# Nanobody mutations against a Pcc1-like subunit

The target is the KEOPS complex Pcc1-like subunit from Halobacteria.

Target sequence: MNADTLQTELEEAGELMVTVEEIDEPLELHLHDAEIGSETITLELADGELVFDLDSVVGYWKHLHSLEDYGL

Starting nanobody, numbered sequentially along the chain: QVQLVETGGGLVQPGGSLRLSCTASGFTFADSSMNWVRQAPGKGLEWLSGIAASGQIRYYADSVKGRFTISRDNAKNTLYLQMNSLQPDDTAVYFCARSPSKERRHEMDYWGQGTQVTVSS

Backbone model:
């Protein structure tokens, strides 16, 4: 996955959903808890830290919260 | 038979570093999630870090994040723990352990004998 693409989407929405190989649940990234590096993403969790390779990201989408986000 | 053998423990001064190794045999190492767990004197087991089979996904407990780095070399059937900025509270026996499946990745079915790490001035 391209780091600049993920960073741009995260900055635009403030949050980003990603799917990661070997993790069944989608992960939610926020500007305050995610660091997107050149090769890895670091995600801070309530009880620890998750570090995964950009190459393990298989998909992403924007997490929508408002009627305006849905175009209503 | 599954075997896990830890090496690299020892005595180190506060602020120092150590690298632990865990050599695996008797199973397909590259298909298994692996963990590091420690037991301080008179304490229970503390899970520290885990790594997915591919090595691409790494997990850290708050107590060690930023200081410890888990890695694996599937060609050598070896798991590693790089420990930096060690403090006296890190004194413990360190174990590597295998998870039985990816659905049960927070469970551990086979354990090594452990290697002693002592942090003291």
């Amino acid at each position: 996955m391209n780091a600049d693409t993920l960073q741009t989407e995260l900055e635009e929405a403030g949050e980003l959903m990603v799917t990661v190989e070997e993790i069944d649940e989608p992960l939610e990234l926020h500007l305050h808890d995610a660091e997107i590096g050149s090769e890895t993403i670091t995600l801070e969790l309530a009880d620890g830290e998750l570090v995964f390779d950009l190459d393990s990201v298989v998909g992403y989408w924007k997490h929508l919260h408002s009627l305006e986000d849905y175009g209503l | 038979q599954v075997q896990l053998v830890e090496t690299g423990g020892g005595l180190v001064q506060p602020g120092g570093s150590l690298r632990l190794s865990c050599t695996a045999s008797g199973f397909t190492f590259a298909d298994s999630s692996m963990n590091w767990v420690r037991q301080a004197p008179g304490k229970g087991l503390e899970w520290l870090s885990g790594i997915a089979a591919s090595g691409q996904i790494r997990y850290y407990a708050d107590s060690v994040k930023g200081r410890f780095t888990i890695s694996r070399d599937n060609a050598k059937n070896t798991l590693y723990l790089q420990m930096n900025s060690l403090q006296p509270d890190d004194t413990a026996v360190y174990f590597c352990a295998r998870s039985p499946s990816k659905e049960r990745r927070h469970e551990m079915d086979y354990w090594g004998q452990g290697t002693q790490v002592t942090v003291s001035s």

All structures and outcomes here are computed predictions, not measurements.

## Round 1: S54Y

Is S54Y predicted to hurt the nanobody's binding?

Prediction: Yes, severely. In the starting design, our first incumbent, S54 in CDR2 hydrogen-bonds to target E22 through both backbone and side chain. With tyrosine, the complex cannot be modelled reliably. The large ring probably does not fit where serine's small hydroxyl meets the glutamate.

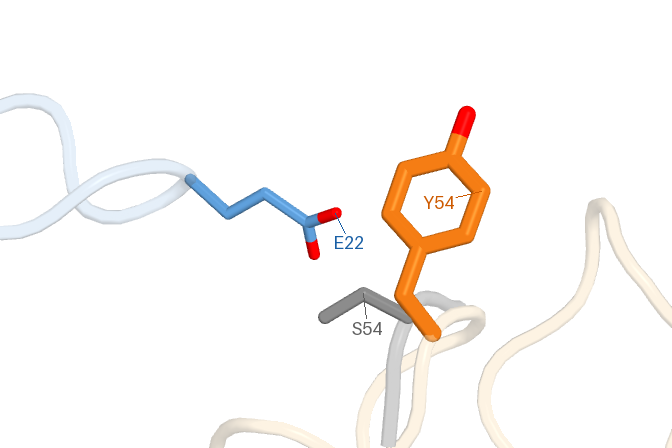
Binder S54Y near target E22, with the old side chain gray, the new one orange and the target blue. These views use one predicted model apiece and draw its polar contacts as dashes; the text goes by what most predictions agree on, which may be fewer bonds.

## Round 2: A52V+R58F

Is the effect of A52V+R58F on modelled affinity enhancing, neutral or detrimental?

Prediction: Strongly detrimental. In the incumbent's CDR2, A52 rests against target E22, while R58 pairs its backbone with target V51, packs against it and forms a salt bridge with target D53. The variant finds no dependable placement, and this round alone cannot separate the two mutations.

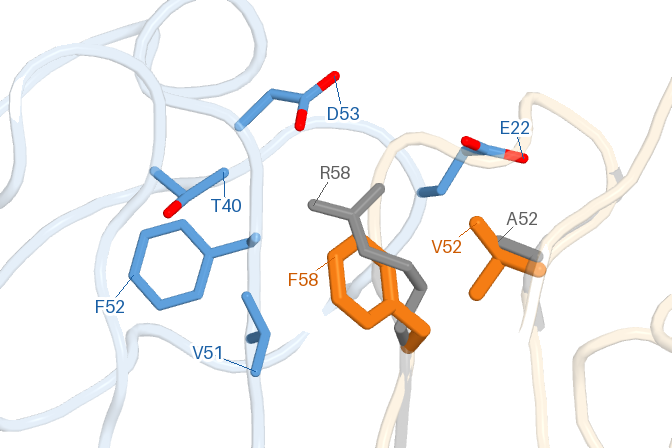
Binder A52V+R58F with target E22, V51 and D53.

## Round 3: Q56Y

Would the Q56Y variant be expected to bind better or worse than the incumbent?

Prediction: Worse. Q56 in CDR2 makes a backbone hydrogen bond with target D53 and lies against target D53 and S56. Tyrosine keeps the D53 contacts but leaves S56, and binder A52 loses target E22. An aromatic ring seems a poor match for this polar patch.

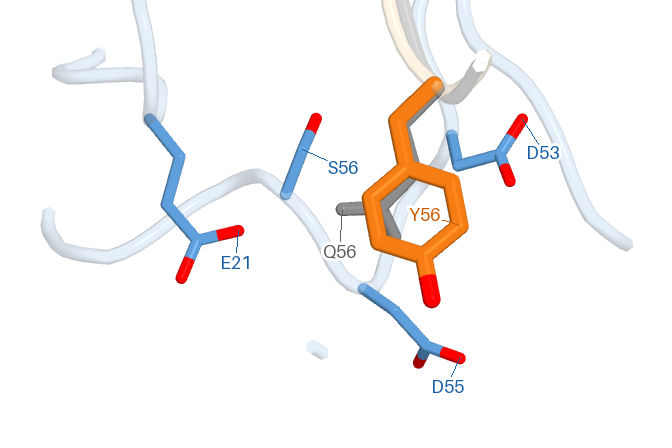
Binder Q56Y with target E21, D53, D55 and S56.

## Round 4: R58I

What is the predicted binding consequence of R58I?

Prediction: Decline, and a large one. Isoleucine keeps the backbone bond to target V51 but gives up arginine's packing there and its salt bridge with target D53. Other contacts shift, including a new backbone bond from binder D62 to target D47, but apparently cannot make up for the long, charged side chain.

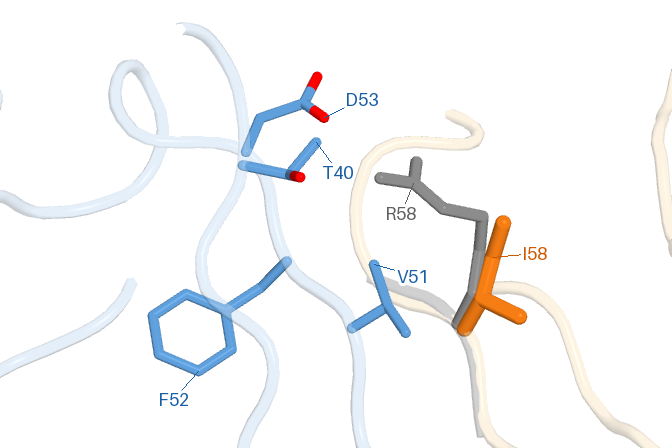
Binder R58I with target T40, V51, F52 and D53.

## Round 5: A52V

Does A52V hurt predicted binding?

Prediction: No, binding is essentially unchanged. Valine sits against target E22 as alanine does, and binder I57 adds contact with target L50. Since valine is tolerated alone, R58F is the likelier cause of the drop in round 2. The starting design remains the incumbent.

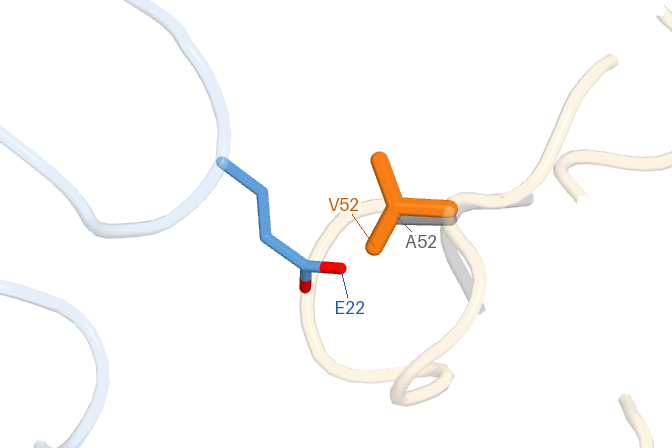
Binder A52V beside target E22.

## Round 6: R58N

Is R58N enhancing, neutral or detrimental for computed affinity?

Prediction: Strongly detrimental. No trustworthy arrangement of the complex emerges, so the new contacts are unknown. Asparagine is polar but short and uncharged, so it presumably cannot replace arginine's reach across target V51 or its attraction to target D53.

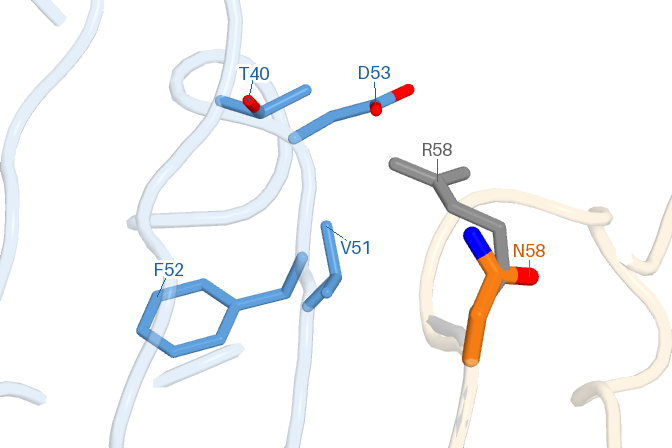
Binder R58N with target T40, V51, F52 and D53.

## Round 7: Q56K

Is Q56K expected to bind better or worse than the incumbent?

Prediction: Better. Lysine preserves glutamine's backbone bond to target D53 and its packing against target D53 and S56, and adds salt bridges with target E21 and D55. A flexible, positively charged side chain appears well suited to this acidic cluster. Q56K is carried forward.

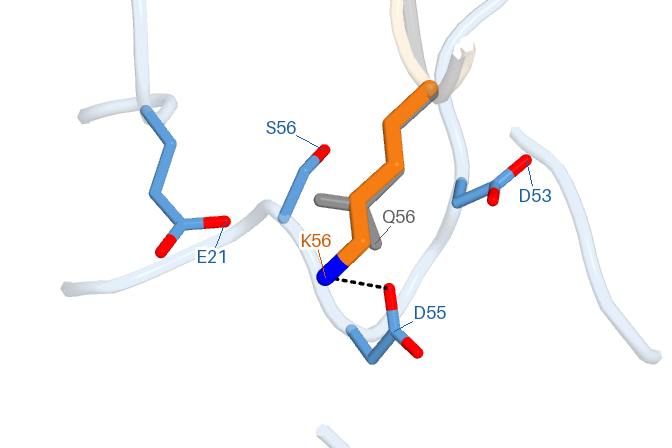
Binder Q56K with target E21, D53, D55 and S56.

## Round 8: R58H

Which word describes the effect of R58H on modelled binding?

Prediction: Decline. Histidine retains the backbone bond and packing with target V51, but not the salt bridge with target D53. Binder K56 also loses target E21 and S56. Because histidine is shorter and mostly neutral, the result suggests that arginine's charge and reach matter beyond packing.

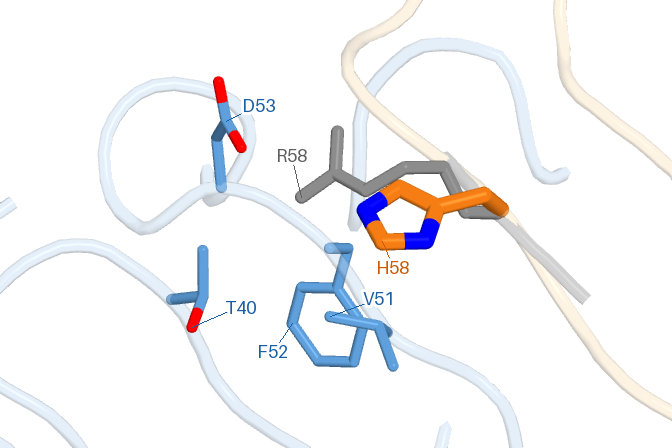
Binder R58H with target T40, V51, F52 and D53.

## Round 9: S54N+I57K

Is S54N+I57K predicted to hurt binding?

Prediction: Yes, badly. In the incumbent's CDR2, S54 hydrogen-bonds to target E22 and I57 leans on target I23. The variant cannot be placed with confidence. Asparagine may upset the hydrogen bonds, or lysine may force a charge against a nonpolar surface, but neither mutation is tested alone.

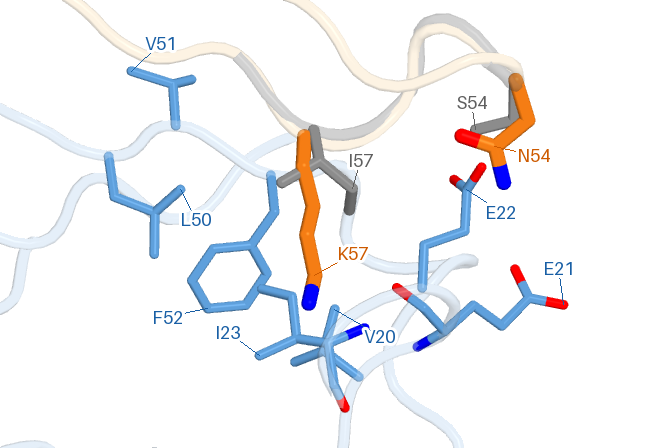
Binder S54N+I57K laid onto the earlier design's pose, with target E22, I23, L50 and F52.

## Round 10: K102I

Would K102I be expected to bind better or worse than the incumbent?

Prediction: Better. K102 in CDR3 has no lasting contact with the target, and isoleucine only grazes target E22 and I23. However, binder I57 gains packing against target V20 and E22, and binder E103 gains a hydrogen bond to the backbone of target D24. The benefit may therefore be indirect, through the seating of neighbouring residues. K102I joins Q56K in the incumbent.

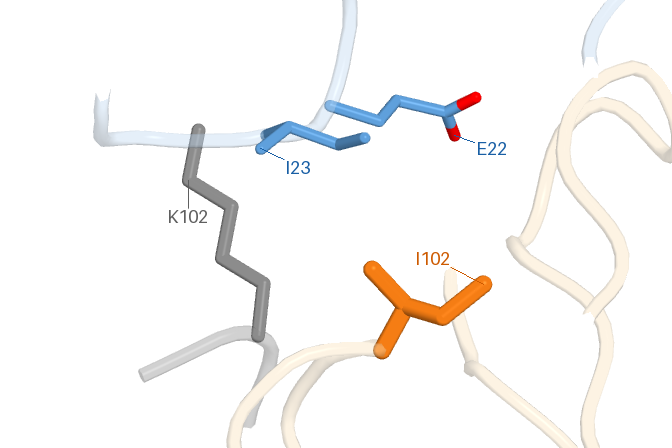
Binder K102I near target E22 and I23, with the old binder laid onto the new pose.

## Round 11: A30S

What consequence does A30S have for predicted binding?

Prediction: None. Neither alanine nor serine at this CDR1 position keeps contact with the target, so the added hydroxyl has no evident partner there. The incumbent keeps A30.

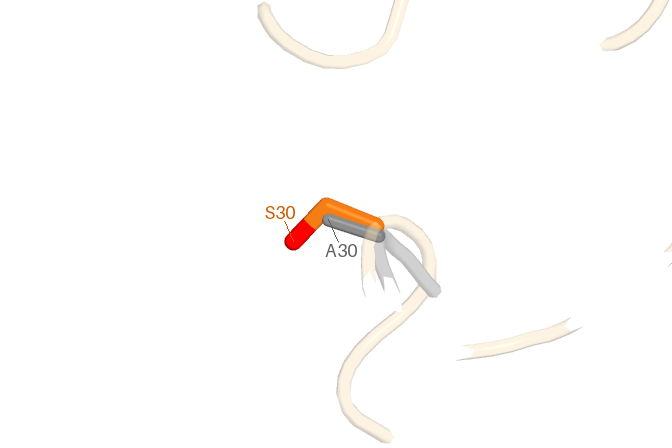
Binder A30S, with no target residue close enough to draw.

## Round 12: K56Y+R58L

Does K56Y+R58L hurt modelled binding?

Prediction: Yes, it hurts. Both positions keep their backbone bonds to the target strand, but binder residue 56 loses its salt bridges with target E21 and D55, and residue 58 loses its bridge with target D53. Removing positive charge is a plausible cause, though each mutation's share is unknown.

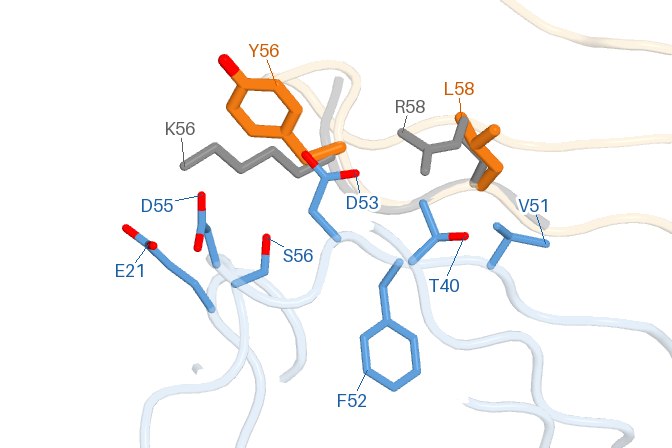
Binder K56Y+R58L with target E21, V51, D53 and D55.

## Round 13: A53K+K56Y

Is A53K+K56Y enhancing, neutral or detrimental for predicted affinity?

Prediction: Detrimental. A53 in CDR2 hydrogen-bonds to target E22 through its backbone, whereas lysine only rests against that residue and forms no salt bridge. Binder Y56 again lacks the bridges with target E21 and D55. Either loss could contribute, and the relocated positive charge does not appear to compensate.

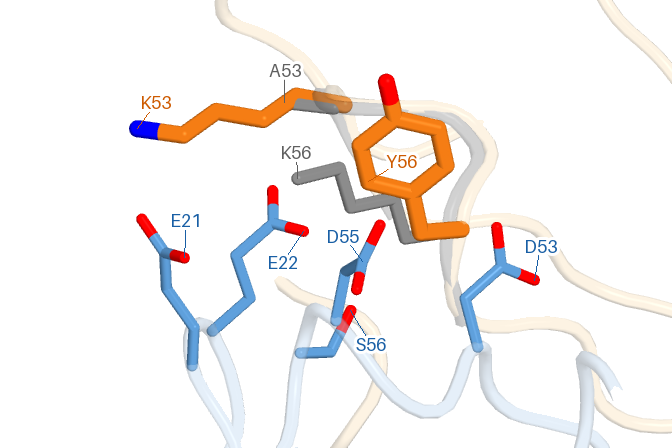
Binder A53K+K56Y with target E21, E22, D53 and D55.

## Round 14: A52D

Is A52D expected to bind better or worse than the incumbent?

Prediction: Far worse. Alanine sits against target E22, but aspartate hardly meets it, and binder A53 and S54 lose their hydrogen bonds to it. Repulsion between the carboxylates probably drives the glutamate away from this part of CDR2.

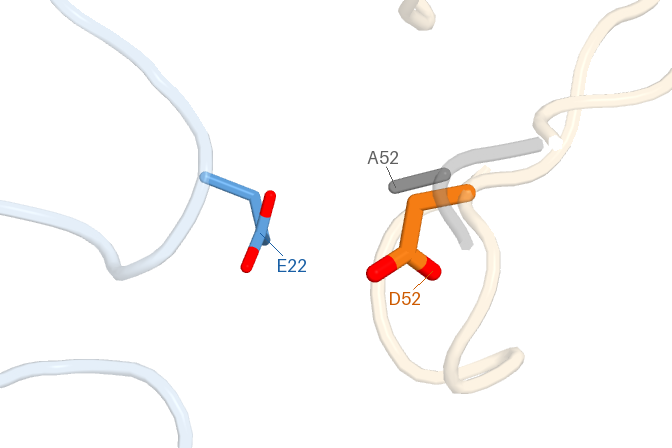
Binder A52D beside target E22.

## Round 15: I102E

Which word sums up the computed binding consequence of I102E?

Prediction: Decline. Isoleucine brushes target E22 and I23, while glutamate brushes only E22. Binder A52 and A53 lose their contacts with target E22, and binder I57 leaves target V20. Extra negative charge beside this acidic loop may unsettle the surrounding fit.

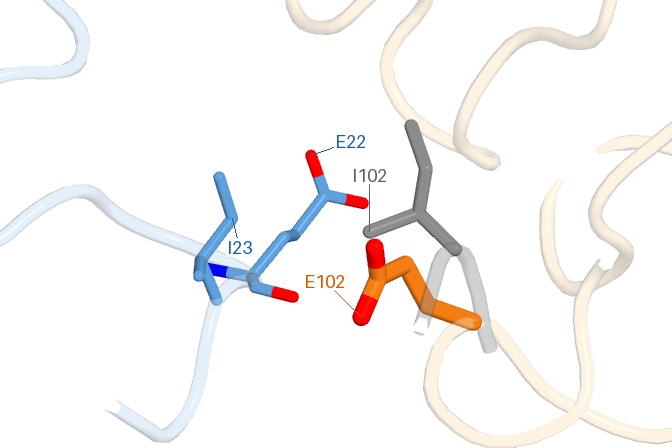
Binder I102E near target E22 and I23.

## Round 16: S33F+I57V

Is S33F+I57V predicted to hurt binding?

Prediction: No, it helps. CDR1 position 33 has no persistent target contact as serine or phenylalanine. Binder V57 keeps target I23 but drops isoleucine's contacts with target V20 and E22. Binder E103 gains packing against target D24, while binder K56 loses its bridge with target E21. These contacts do not explain the gain, and neither mutation can be credited alone. Both enter the incumbent.

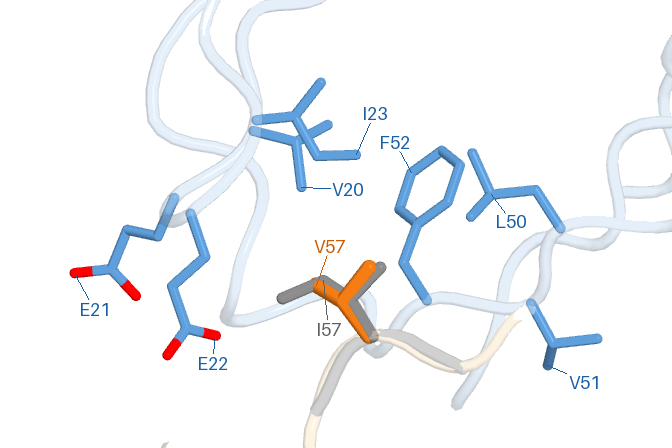
Binder I57V with target V20, E22, I23, L50 and F52.

## Round 17: R105N

Is R105N enhancing, neutral or detrimental for modelled affinity?

Prediction: Detrimental. R105 in CDR3 forms a salt bridge with target D47, whereas asparagine makes no stable contact. Binder Y59 also loses its hydrogen bond to target D47 and its packing against target G48 and E49. Despite new contacts from binder K56 and D62, arginine seems the better partner for this acidic turn.

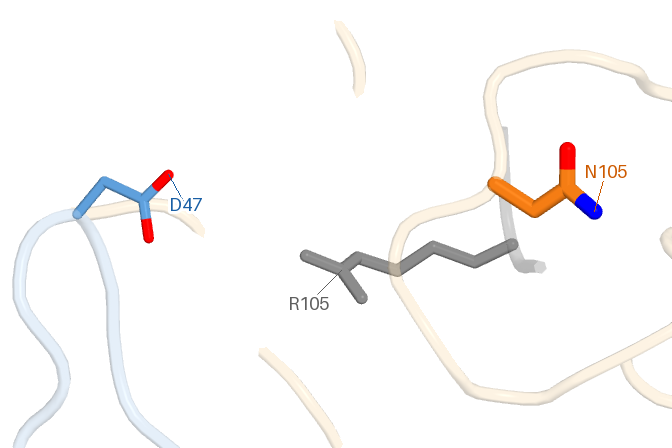
Binder R105N near target D47.

## Round 18: E103Y

Would E103Y be expected to bind better or worse than the incumbent?

Prediction: Worse. E103 in CDR3 lies against target D24 and hydrogen-bonds to its backbone, despite their like charges. Tyrosine keeps these contacts, removes the repulsion and reaches target I23, so local chemistry does not explain the decline. Farther away, binder K56 regains target E21, but binder Y59 loses target L45, D47 and G48, which may be the cost.

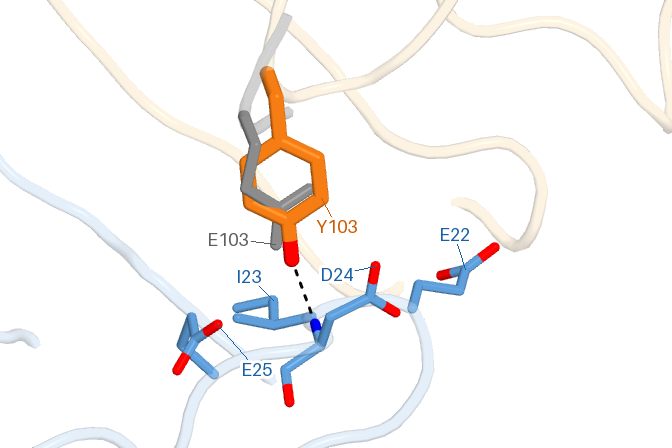
Binder E103Y with target E22, I23, D24 and E25.

## Round 19: A52R+R58W

What does A52R+R58W mean for predicted binding?

Prediction: Decline, and a steep one. Binder R52 keeps alanine's contact with target E22 and adds a hydrogen bond to its backbone. Binder W58 keeps the backbone pairing and covers target T40, V51 and D53, but forfeits the salt bridge. Binder K56 also loses packing against target D55 and S56. Added bulk seems no substitute for well-placed charge, although the mutations are not separated.

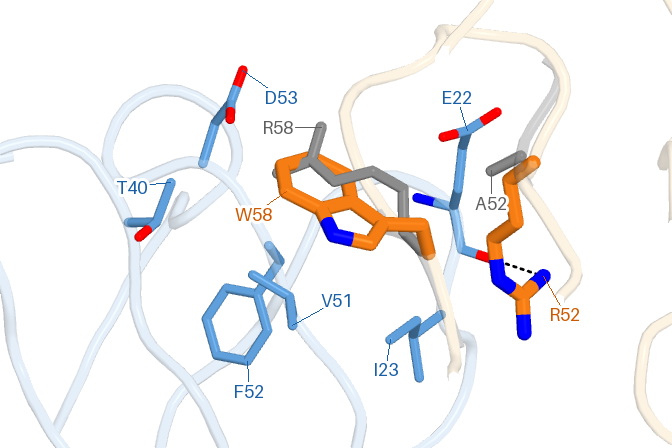
Binder A52R+R58W with target E22, T40, V51 and D53.

## The final design

The best design is the round 16 variant, carrying S33F+Q56K+I57V+K102I. Its interface is modelled with confidence, and it is predicted to bind far better than the start.

Final sequence: QVQLVETGGGLVQPGGSLRLSCTASGFTFADSFMNWVRQAPGKGLEWLSGIAASGKVRYYADSVKGRFTISRDNAKNTLYLQMNSLQPDDTAVYFCARSPSIERRHEMDYWGQGTQVTVSS

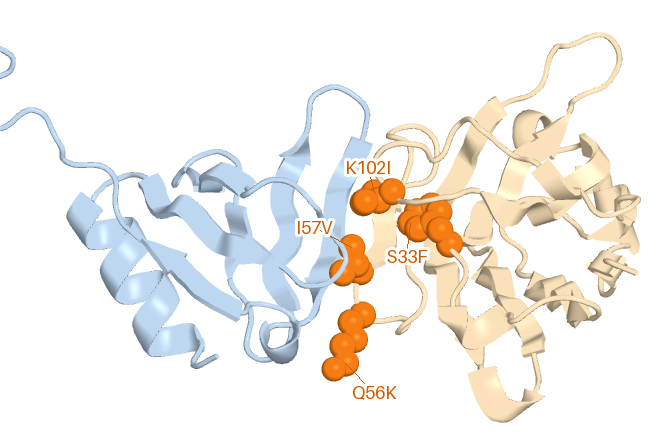
The whole final complex, with the target pale blue, the binder pale orange and side chains that differ from the start as orange spheres.

## What this target wants from a binder

The predictions favor a binder that pairs its backbone with an exposed target strand and sets positive charges beside the surrounding acids. Binder K56, R58 and Y60 make backbone bonds with target D53, V51 and E49, respectively. Long basic side chains supply the salt bridges: binder K56 to target D55, R58 to target D53, R105 to target D47 and K65 to target E44. Binder Y59 spreads over target L45 and D47 through L50, though Y59, Y60 and K65 are never varied.

At target E22, the predictions favor compact, uncharged binder residues: alanine or valine at 52, followed by A53 and S54 for hydrogen bonding. Near target I23, they favor aliphatic side chains at binder 57 and 102, with V57 supported only together with F33. Binder E103 is preferred over tyrosine despite its acidic neighbour.

They disfavor acids at binder 52 and 102, tyrosine at 54 and 56, asparagine at 105, and every tested replacement of R58.